Our target was adenylate kinase from Actinomycetota, and its sequence was: MRIIILGAPGAGKGTQAQMLCEKFGIPQISTGAIFRENVAAGTELGKLAQGYIDEGRFVPDEITDALVRDRLHQDDTQDGFLLDGYPRTLAQVASLDEILLEQGHVVDIVLELVTDKDELVQRLLKRAEIEGRADDTADVISHRMDVYAEQTKPLSRVYEQRGILARVDGMGTVDEVQERLLEAIRSR

We started from this nanobody, numbered sequentially along the chain: QVKLEESGGGSVQTGGSLRLTCAASGRLDNIIMIGWFRQAPGKEREFVSGILWIVGRTGYADSVKGRFTISRDNAKNTVDLQMNSLKPEDTAIYYCAALSRRNLLQLNKKEPYWGQGTQVTVSS

The two are predicted to dock like this:
């Protein structure tokens, strides 16, 4: 089973993703983890990506797509995976389609955690206070959420048009949200 | 349920061309992809080419890129595979397959609908 999970920062996406991956016996794949693994292994793609980051630049889509392609050709992903943090653009949606189709695979479901912006801002402010992040103000956090929403909106629409998007209420306890995610998967 | 019927197989010499057609009928509303797989004697079935049903995006295995072209006719619900520059290693039974969503709680498996297959033979 091949899953994409979408959710705003602070939505509890990582916890939910981990629980799903444990239940289905599939790897959780994030672009951050892929990058760190390639840098640690000294791969050519890891070196290229690190070069952009060292210069304070965004990693180009072609490097990110190549890292994802390499990861998805590994044996442990052949029976499924959960993608977290990729795709993030329409160009990456198209690249993911191509990567999977080269192996005769498709995305089975996209899970979008729907959350209340005001509640997430308060959660992230409290977390920043606990972790001592003085630079994380309500305005900074709110802006990050607005940027996330604008970037995700076209992705959600594309996956909805394909009939593979499930919007799930992400508010409540961990167990309540997990059961809603499982029900969304079962109803497909 | 989905029914798939292949046609267009046959024998050609190296460098020749063939066009395979897959006619899809039945309940197509949950189909994610229609594509082609092939199985040579003594080998496992392998992916050849596919098309995402709603979006129309196409994909190809590395071994056939640049030689094969997949296309779809929405009005007829057919998927064609144009095979050019054929080689002896392309000799196989070619199967049309339709991939649909399944209940994931049963075994986390996805099983396509399969056609009966059509033989393609490429001689030296």
């Amino acid at each position: 089973m091949r899953i994409i999970i979408l959710g705003a920062p602070g939505a509890g996406k990582g916890t939910q993703a981990q629980m799903l991956c444990e239940k289905f016996g599939i790897p959780q794949i994030s672009t951050g983890a892929i990058f760190r693994e390639n840098v640690a292994a000294g791969t050519e793609l890891g070196k290229l990506a690190q070069g952009y980051i060292d210069e304070g630049r965004f990693v180009p889509d072609e490097i990110t797509d190549a890292l994802v392609r390499d990861r998805l050709h590994q044996d442990d992903t052949q029976d499924g995976f959960l993608l977290d943090g990729y795709p993030r653009t329409l160009a990456q949606v198209a690249s993911l389609d191509e990567i999977l189709l080269e192996q005769g695979h498709v995305v089975d479901i996209v899970l979008e955690l729907v959350t209340d912006k005001d509640e997430l801002v308060q959660r992230l402010l409290k977390r920043a206070e606990i972790e001592g992040r003085a630079d994380d103000t309500a305005d900074v956090i709110s802006h990050r959420m607005d940027v996330y929403a604008e970037q995700t909106k076209p992705l959600s629409r594309v996956y909805e048009q394909r009939g593979i998007l499930a919007r799930v209420d992400g508010m409540g306890t961990v167990d309540e949200v997990q059961e809603r995610l499982l029900e969304a998967i079962r109803s497909r | 349920q989905v029914k798939l019927e292949e046609s267009g197989g046959g024998s050609v010499q190296t460098g020749g061309s063939l066009r395979l057609t897959c006619a899809a009928s039945g309940r197509l509303d949950n189909i994610i992809m229609i594509g082609w797989f092939r199985q040579a004697p003594g080998k496992e079935r392998e992916f050849v080419s596919g098309i995402l049903w709603i979006v129309g995006r196409t994909g190809y295995a590395d071994s056939v890129k640049g030689r094969f072209t997949i296309s779809r006719d929405n009005a007829k619900n057919t998927v064609d595979l144009q095979m050019n520059s054929l080689k002896p290693e392309d000799t196989a039974i070619y199967y049309c397959a339709a991939l649909s969503r399944r209940n994931l709680l049963q075994l986390n498996k996805k099983e396509p609908y399969w056609g009966q297959g059509t033989q393609v033979t490429v001689s030296s």

Every structure and binding effect you will hear about came from prediction, and none from measurement.

We began with G50D, in the binder's CDR2, where the glycine had no steady contact with the target. The prediction was that, if this mutation were made, binding would be severely compromised. The variant could not be placed reliably on the target. A charged side chain may have been hard to accommodate so near the target's L101.

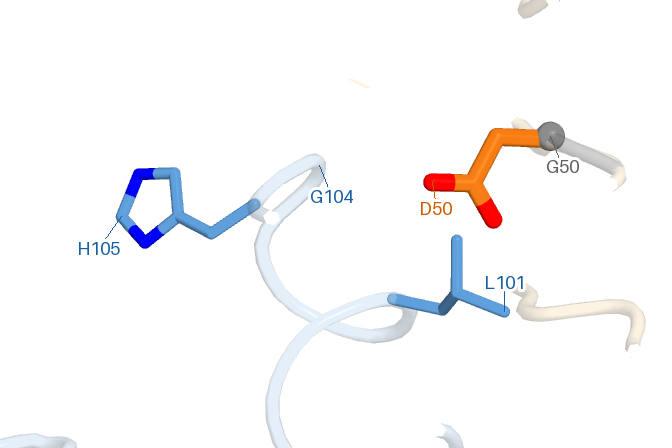
G50D overlaid on the parent's pose near target L101, G104 and H105, with the old residue in gray, the new side chain in orange and target residues in blue. Here and below, any dashes link polar atoms that lie close in one sampled model; some don't hold up in repeat predictions, and the text doesn't count them.

Round two was L52R. This CDR2 leucine rested against the target's D97, L101 and V106. Taken on its own, the mutation appeared to disfavor predicted binding strongly. No dependable pose emerged. Arginine might have paired with D97, but it probably suited the two hydrophobic neighbors poorly.

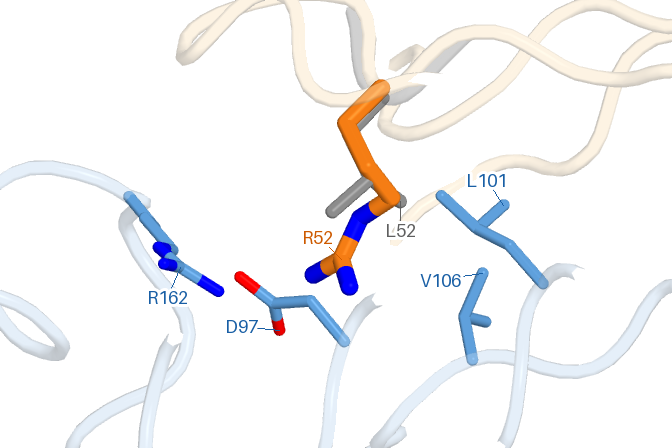
L52R overlaid on the parent's pose, with target D97, L101, V106 and R162.

Next came L52Y/I54F/K110R. Besides that leucine, this replaced I54 in CDR2, which lay against the target's R162, and K110 in CDR3, which formed a salt bridge with the target's D108 near its R2. The computed outcome was a large loss of binding. The complex was too uncertain to read. Two aromatic rings may have crowded CDR2, though we could not single out any mutation.

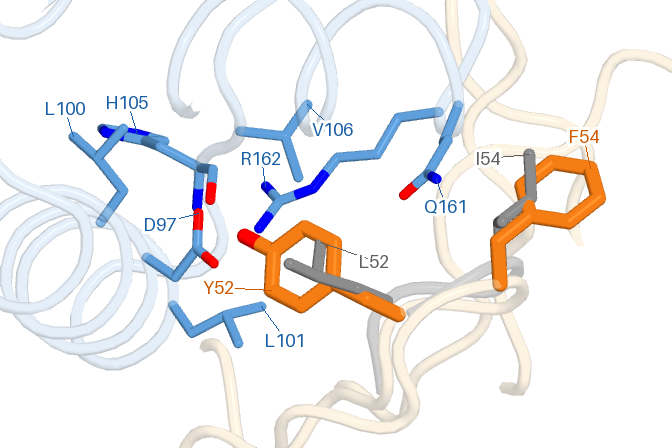
L52Y and I54F overlaid on the parent's pose, with target D97, L101, V106 and R162.

Round four, L52N/V55I/K110I, changed the same leucine and lysine, along with V55, another CDR2 contact for the target's R162. Were these mutations made, predicted binding would be far weaker. The variant found no convincing position. Putting a polar group at a hydrophobic contact and removing a salt bridge were both plausible costs.

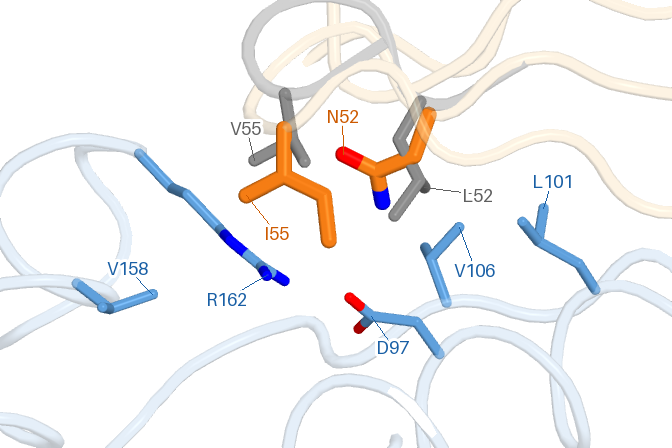
L52N and V55I overlaid on the parent's pose, with target D97, L101, V106 and R162.

Then we had V55I/G59D/L99F. The valine touched the target's R162, G59 in CDR2 grazed its L101, and L99 in CDR3 leaned on its V106. Taken together, the mutations appeared to disfavor modelled binding heavily. We had no trustworthy contacts to inspect. An aspartate beside the target's leucine was one suspect, but all three side chains had grown.

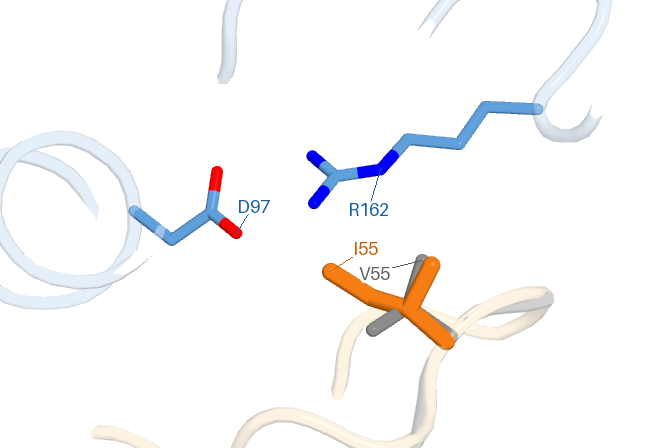
V55I overlaid on the parent's pose, with target D97 and R162.

Round six was R57Y. This CDR2 arginine lay along a target helix at A94 and D97, forming a salt bridge with D97 despite the nearby positive charge of the target's R162. The predicted outcome was a steep loss of binding. The pose became unreliable, probably because a neutral tyrosine could not replace the charge pairing.

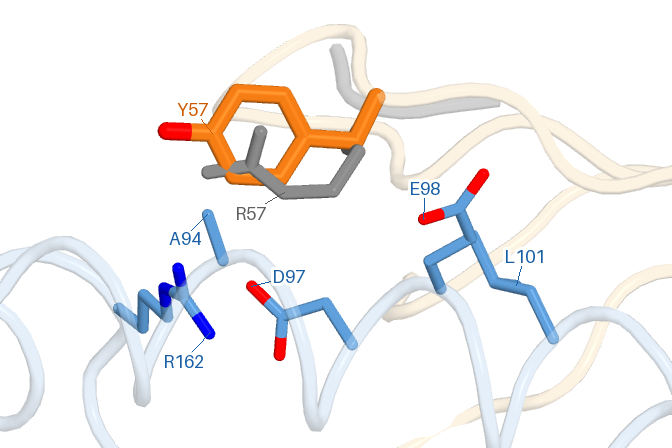
R57Y with target A94, D97, E98, L101 and R162.

In I32V/L52F/V55Y, the CDR1 isoleucine had touched the target's V106, the leucine its D97, L101 and V106, and the valine its R162. If all three were changed, binding would be expected to suffer badly. No credible complex was found. A shorter side chain in CDR1 and bulkier ones in CDR2 could each have spoiled the fit.

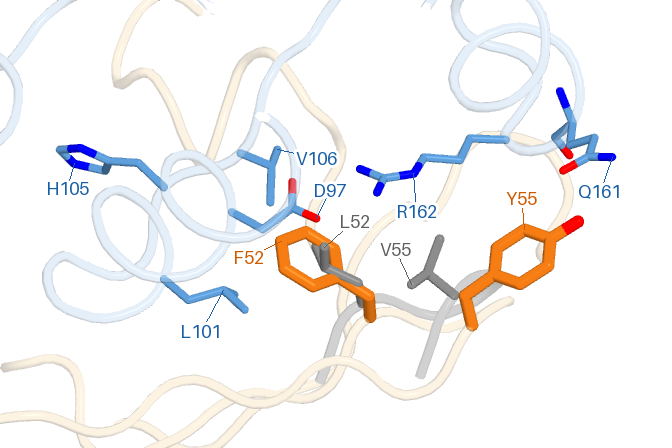
V55Y and L52F overlaid on the parent's pose, with target D97, L101, V106 and R162.

Round eight was R101P, in CDR3. The binder's arginine lay against the target's terminal R188, bringing like charges together. By itself, the mutation appeared to work strongly against predicted binding. The variant's placement was unresolved. Proline removed the repulsion, but it also restricts the backbone and may have distorted the loop.

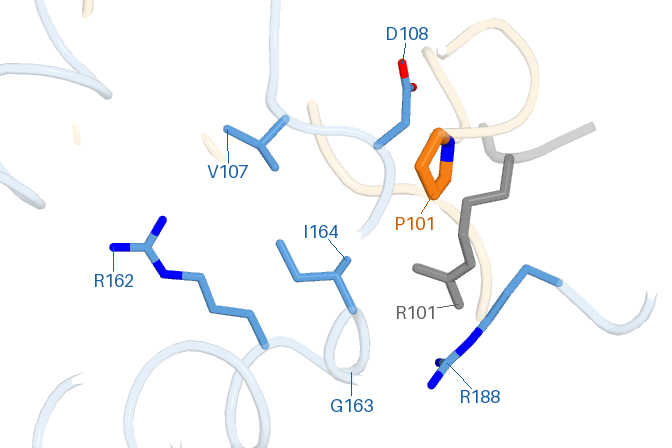
R101P overlaid on the parent's pose, with target D108, G163, I164 and R188.

R101V/L104I/N108G stayed within CDR3. It replaced that arginine beside the target's R188, a leucine touching the target's M1 and I185, and an asparagine with no steady partner. The modelled outcome was a major loss of binding. Again the pose was uncertain. Valine and isoleucine both branch close to the backbone, which might have strained the loop, but the effects could not be separated.

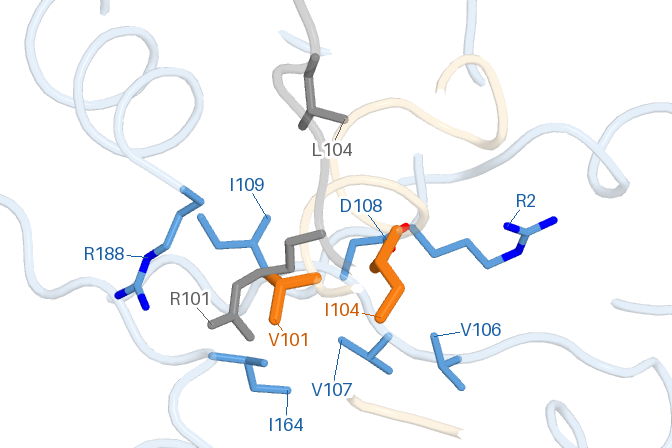
L104I and R101V overlaid on the parent's pose, with target D108, I109, I164 and R188.

Round ten was I32L, at the CDR1 residue touching the target's V106. If this mutation were made, binding would probably be improved, according to the prediction, and the variant became the parent. Leucine touched the same valine, so the contacts did not explain the gain. Its different branching may simply have fitted better.

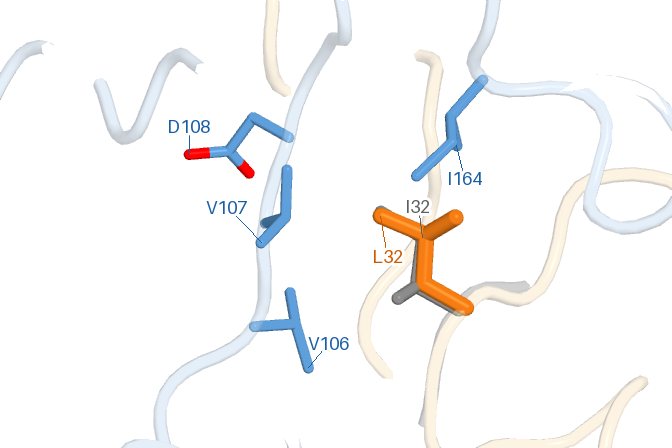
I32L with target V106, V107, D108 and I164.

On that parent came L52V, shortening the leucine that met the target's D97, L101 and V106. Taken alone, it appeared to disfavor computed binding sharply. The variant had no reliable pose. Valine is hydrophobic too, so the position seemed to need leucine's reach or shape as well.

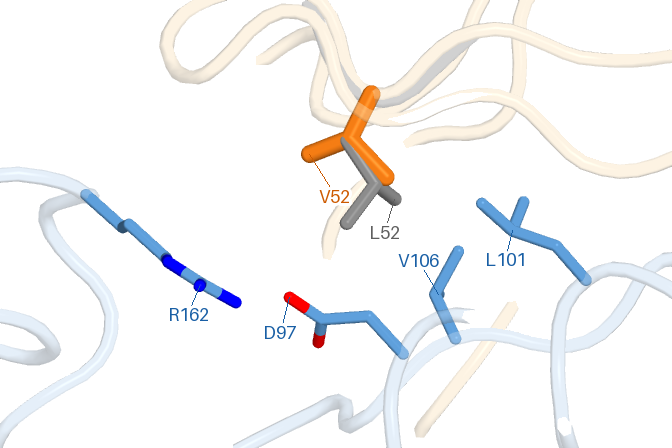
L52V overlaid on the parent's pose, with target D97, L101, V106 and R162.

Round twelve, L52F, put a ring in place of the same leucine, against the same target residues. The outcome was a large predicted loss of binding. No settled arrangement emerged. With smaller, larger and charged replacements all faring poorly, I would infer that leucine fitted this spot closely.

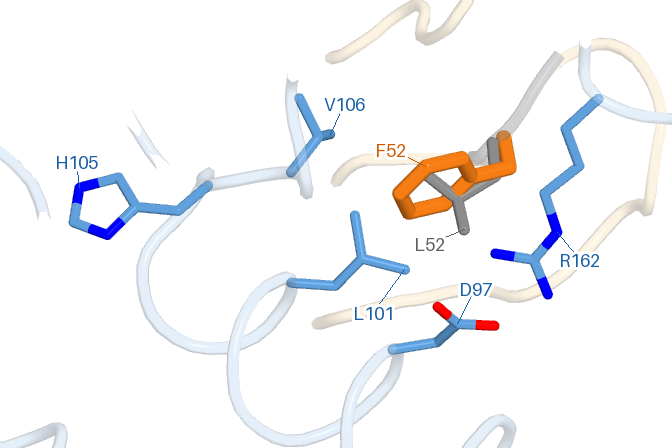
L52F overlaid on the parent's pose, with target D97, L101, H105 and V106.

Next was G50L. In this parent, the glycine just brushed the target's L101. Were it replaced by leucine, modelled binding would be greatly compromised. The variant could not be positioned with any certainty. Since aspartate had fared similarly, the likelier problem was a lack of room for a side chain, whatever its chemistry.

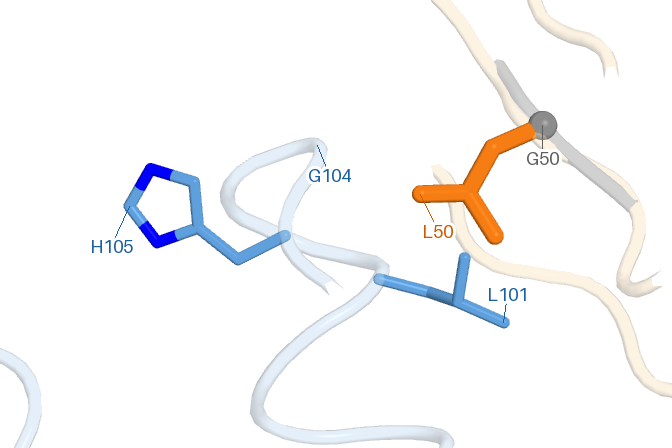
G50L overlaid on the parent's pose, with target L101, G104 and H105.

Round fourteen was V55K, at the valine lying against the target's R162. On its own, it appeared to be highly unfavorable for predicted binding. There was no dependable complex to examine, but a lysine there would have put positive charge next to an arginine, so repulsion was a reasonable guess.

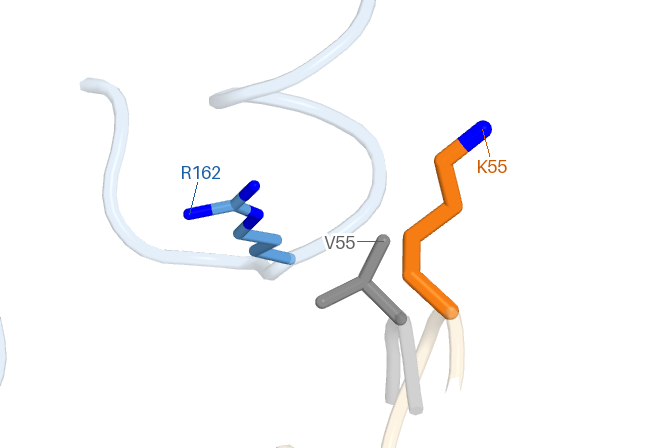
V55K with target R162.

Then came L99R, at the CDR3 leucine resting on the target's V106. The predicted outcome was a gain in binding, and this variant became the parent. Arginine kept the V106 contact and added a salt bridge to the target's D108, although it also approached the target's positive R2. The binder's M33 picked up a contact with target G104. Arginine's long hydrocarbon stem probably stood in for leucine while its tip reached a polar partner.

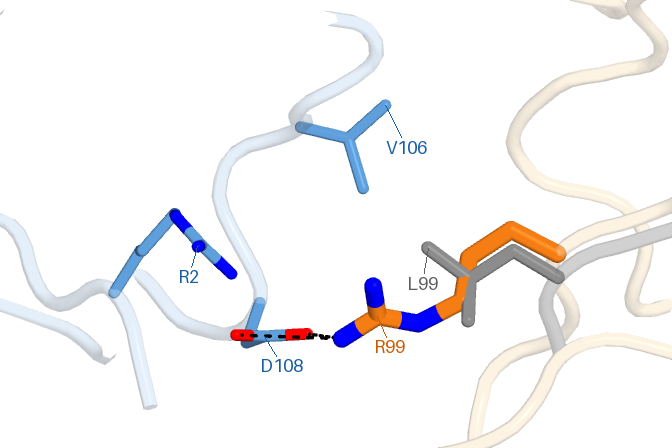
L99R with target R2, V106 and D108.

Round sixteen was R101Y. By now, the binder's R101 made a hydrogen bond to the backbone of target G163, while still sitting near the target's R188. If tyrosine took its place, binding would be expected to fall a long way. The ring lay against R188, but the hydrogen bond was gone, and the binder's D62 came near the target's like-charged E102. Those changes may have contributed, or the ring may have been too bulky for this spot.

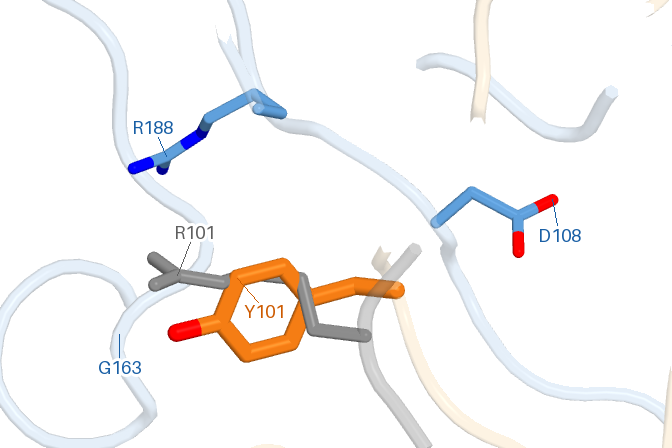
R101Y with target D108, G163 and R188.

Next was V55D/R101S/N108G. The valine had touched the target's R162, the arginine had bonded to its G163 near R188, and the asparagine had no steady contact. As a set, these appeared to favor predicted binding, and all three went into the parent. D55 had no steady partner, S101 lightly touched the target's G163, I164 and R188, and G108 skimmed its M1 and F24.

The interface shifted elsewhere too. The binder's R99 gave up its salt bridge to target D108, but gained a hydrogen bond to the backbone of target G104 and a contact with H105. The binder's L104 reached target R188, while its R57 lost a contact with target A94 and its K65 lost a salt bridge to target E102. Less positive charge near the target's arginines, and smaller side chains in CDR3, may have let the binder settle differently. No single mutation could take the credit, but the G163 hydrogen bond was evidently dispensable here.

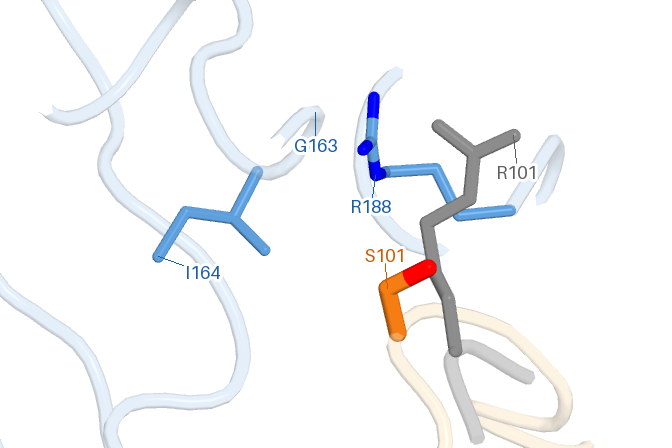
R101S with target G163, I164 and R188.

Round eighteen was I54F, at an isoleucine that now only grazed the target's Q161 and R162. The computed outcome was a gain in binding, and the mutation was kept. Phenylalanine lay against R162, although the binder's D55 moved near the target's like-charged D97. A flat ring suits an arginine side chain, which may explain the gain. This mutation had also been in round three, so that loss may have come from its companions or from the different parent.

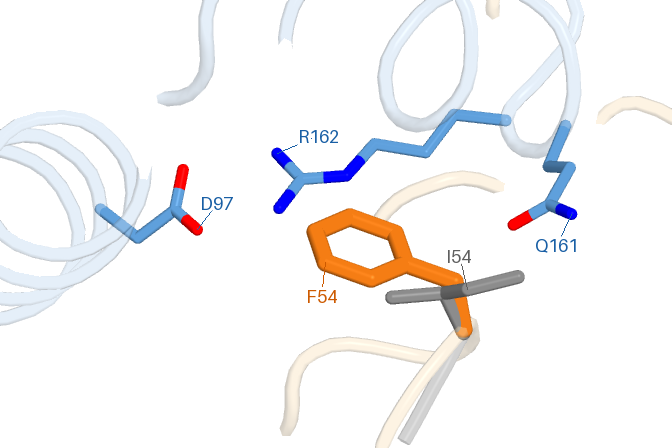
I54F with target D97, Q161 and R162.

That gave us the best design, I32L/I54F/V55D/L99R/R101S/N108G, with a confidently modelled interface and predicted binding far better than at the start. Its sequence was: QVKLEESGGGSVQTGGSLRLTCAASGRLDNILMIGWFRQAPGKEREFVSGILWFDGRTGYADSVKGRFTISRDNAKNTVDLQMNSLKPEDTAIYYCAARSSRNLLQLGKKEPYWGQGTQVTVSS

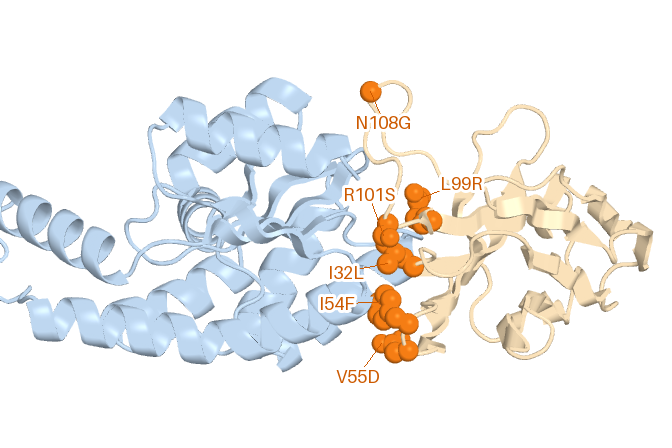
The whole final complex, with the target in pale blue, the binder in pale orange and the side chains that differ from the start as orange spheres.

So what did this target want? The predictions favored hydrophobic cover over its L101 and V106, supplied by the binder's L32, M33, F47 and L52. Leucine beat isoleucine at binder position 32, and every variant that replaced L52 fared far worse. Nearby, they favored keeping glycine at position 50.

Around that core, they favored arginine at binder position 57, which ended up forming salt bridges with the target's D97 and E98, and arginine at 99, which combined contact with target V106 and a hydrogen bond to the G104 backbone. Facing the target's R162, they favored phenylalanine at 54. In CDR3, the binder's L104 and L105 covered a patch including the target's M1, F24, I109 and I185, its R102 and N103 met target R188, and its K110 touched target D108, though none of these was tested alone. Aspartate at 55, serine at 101 and glycine at 108 were favored only as a group.

What the predictions argued against was adding a side chain at binder position 50, reshaping 52, losing the charge at 57, putting lysine at 55 beside the target's R162, and placing proline or tyrosine at 101.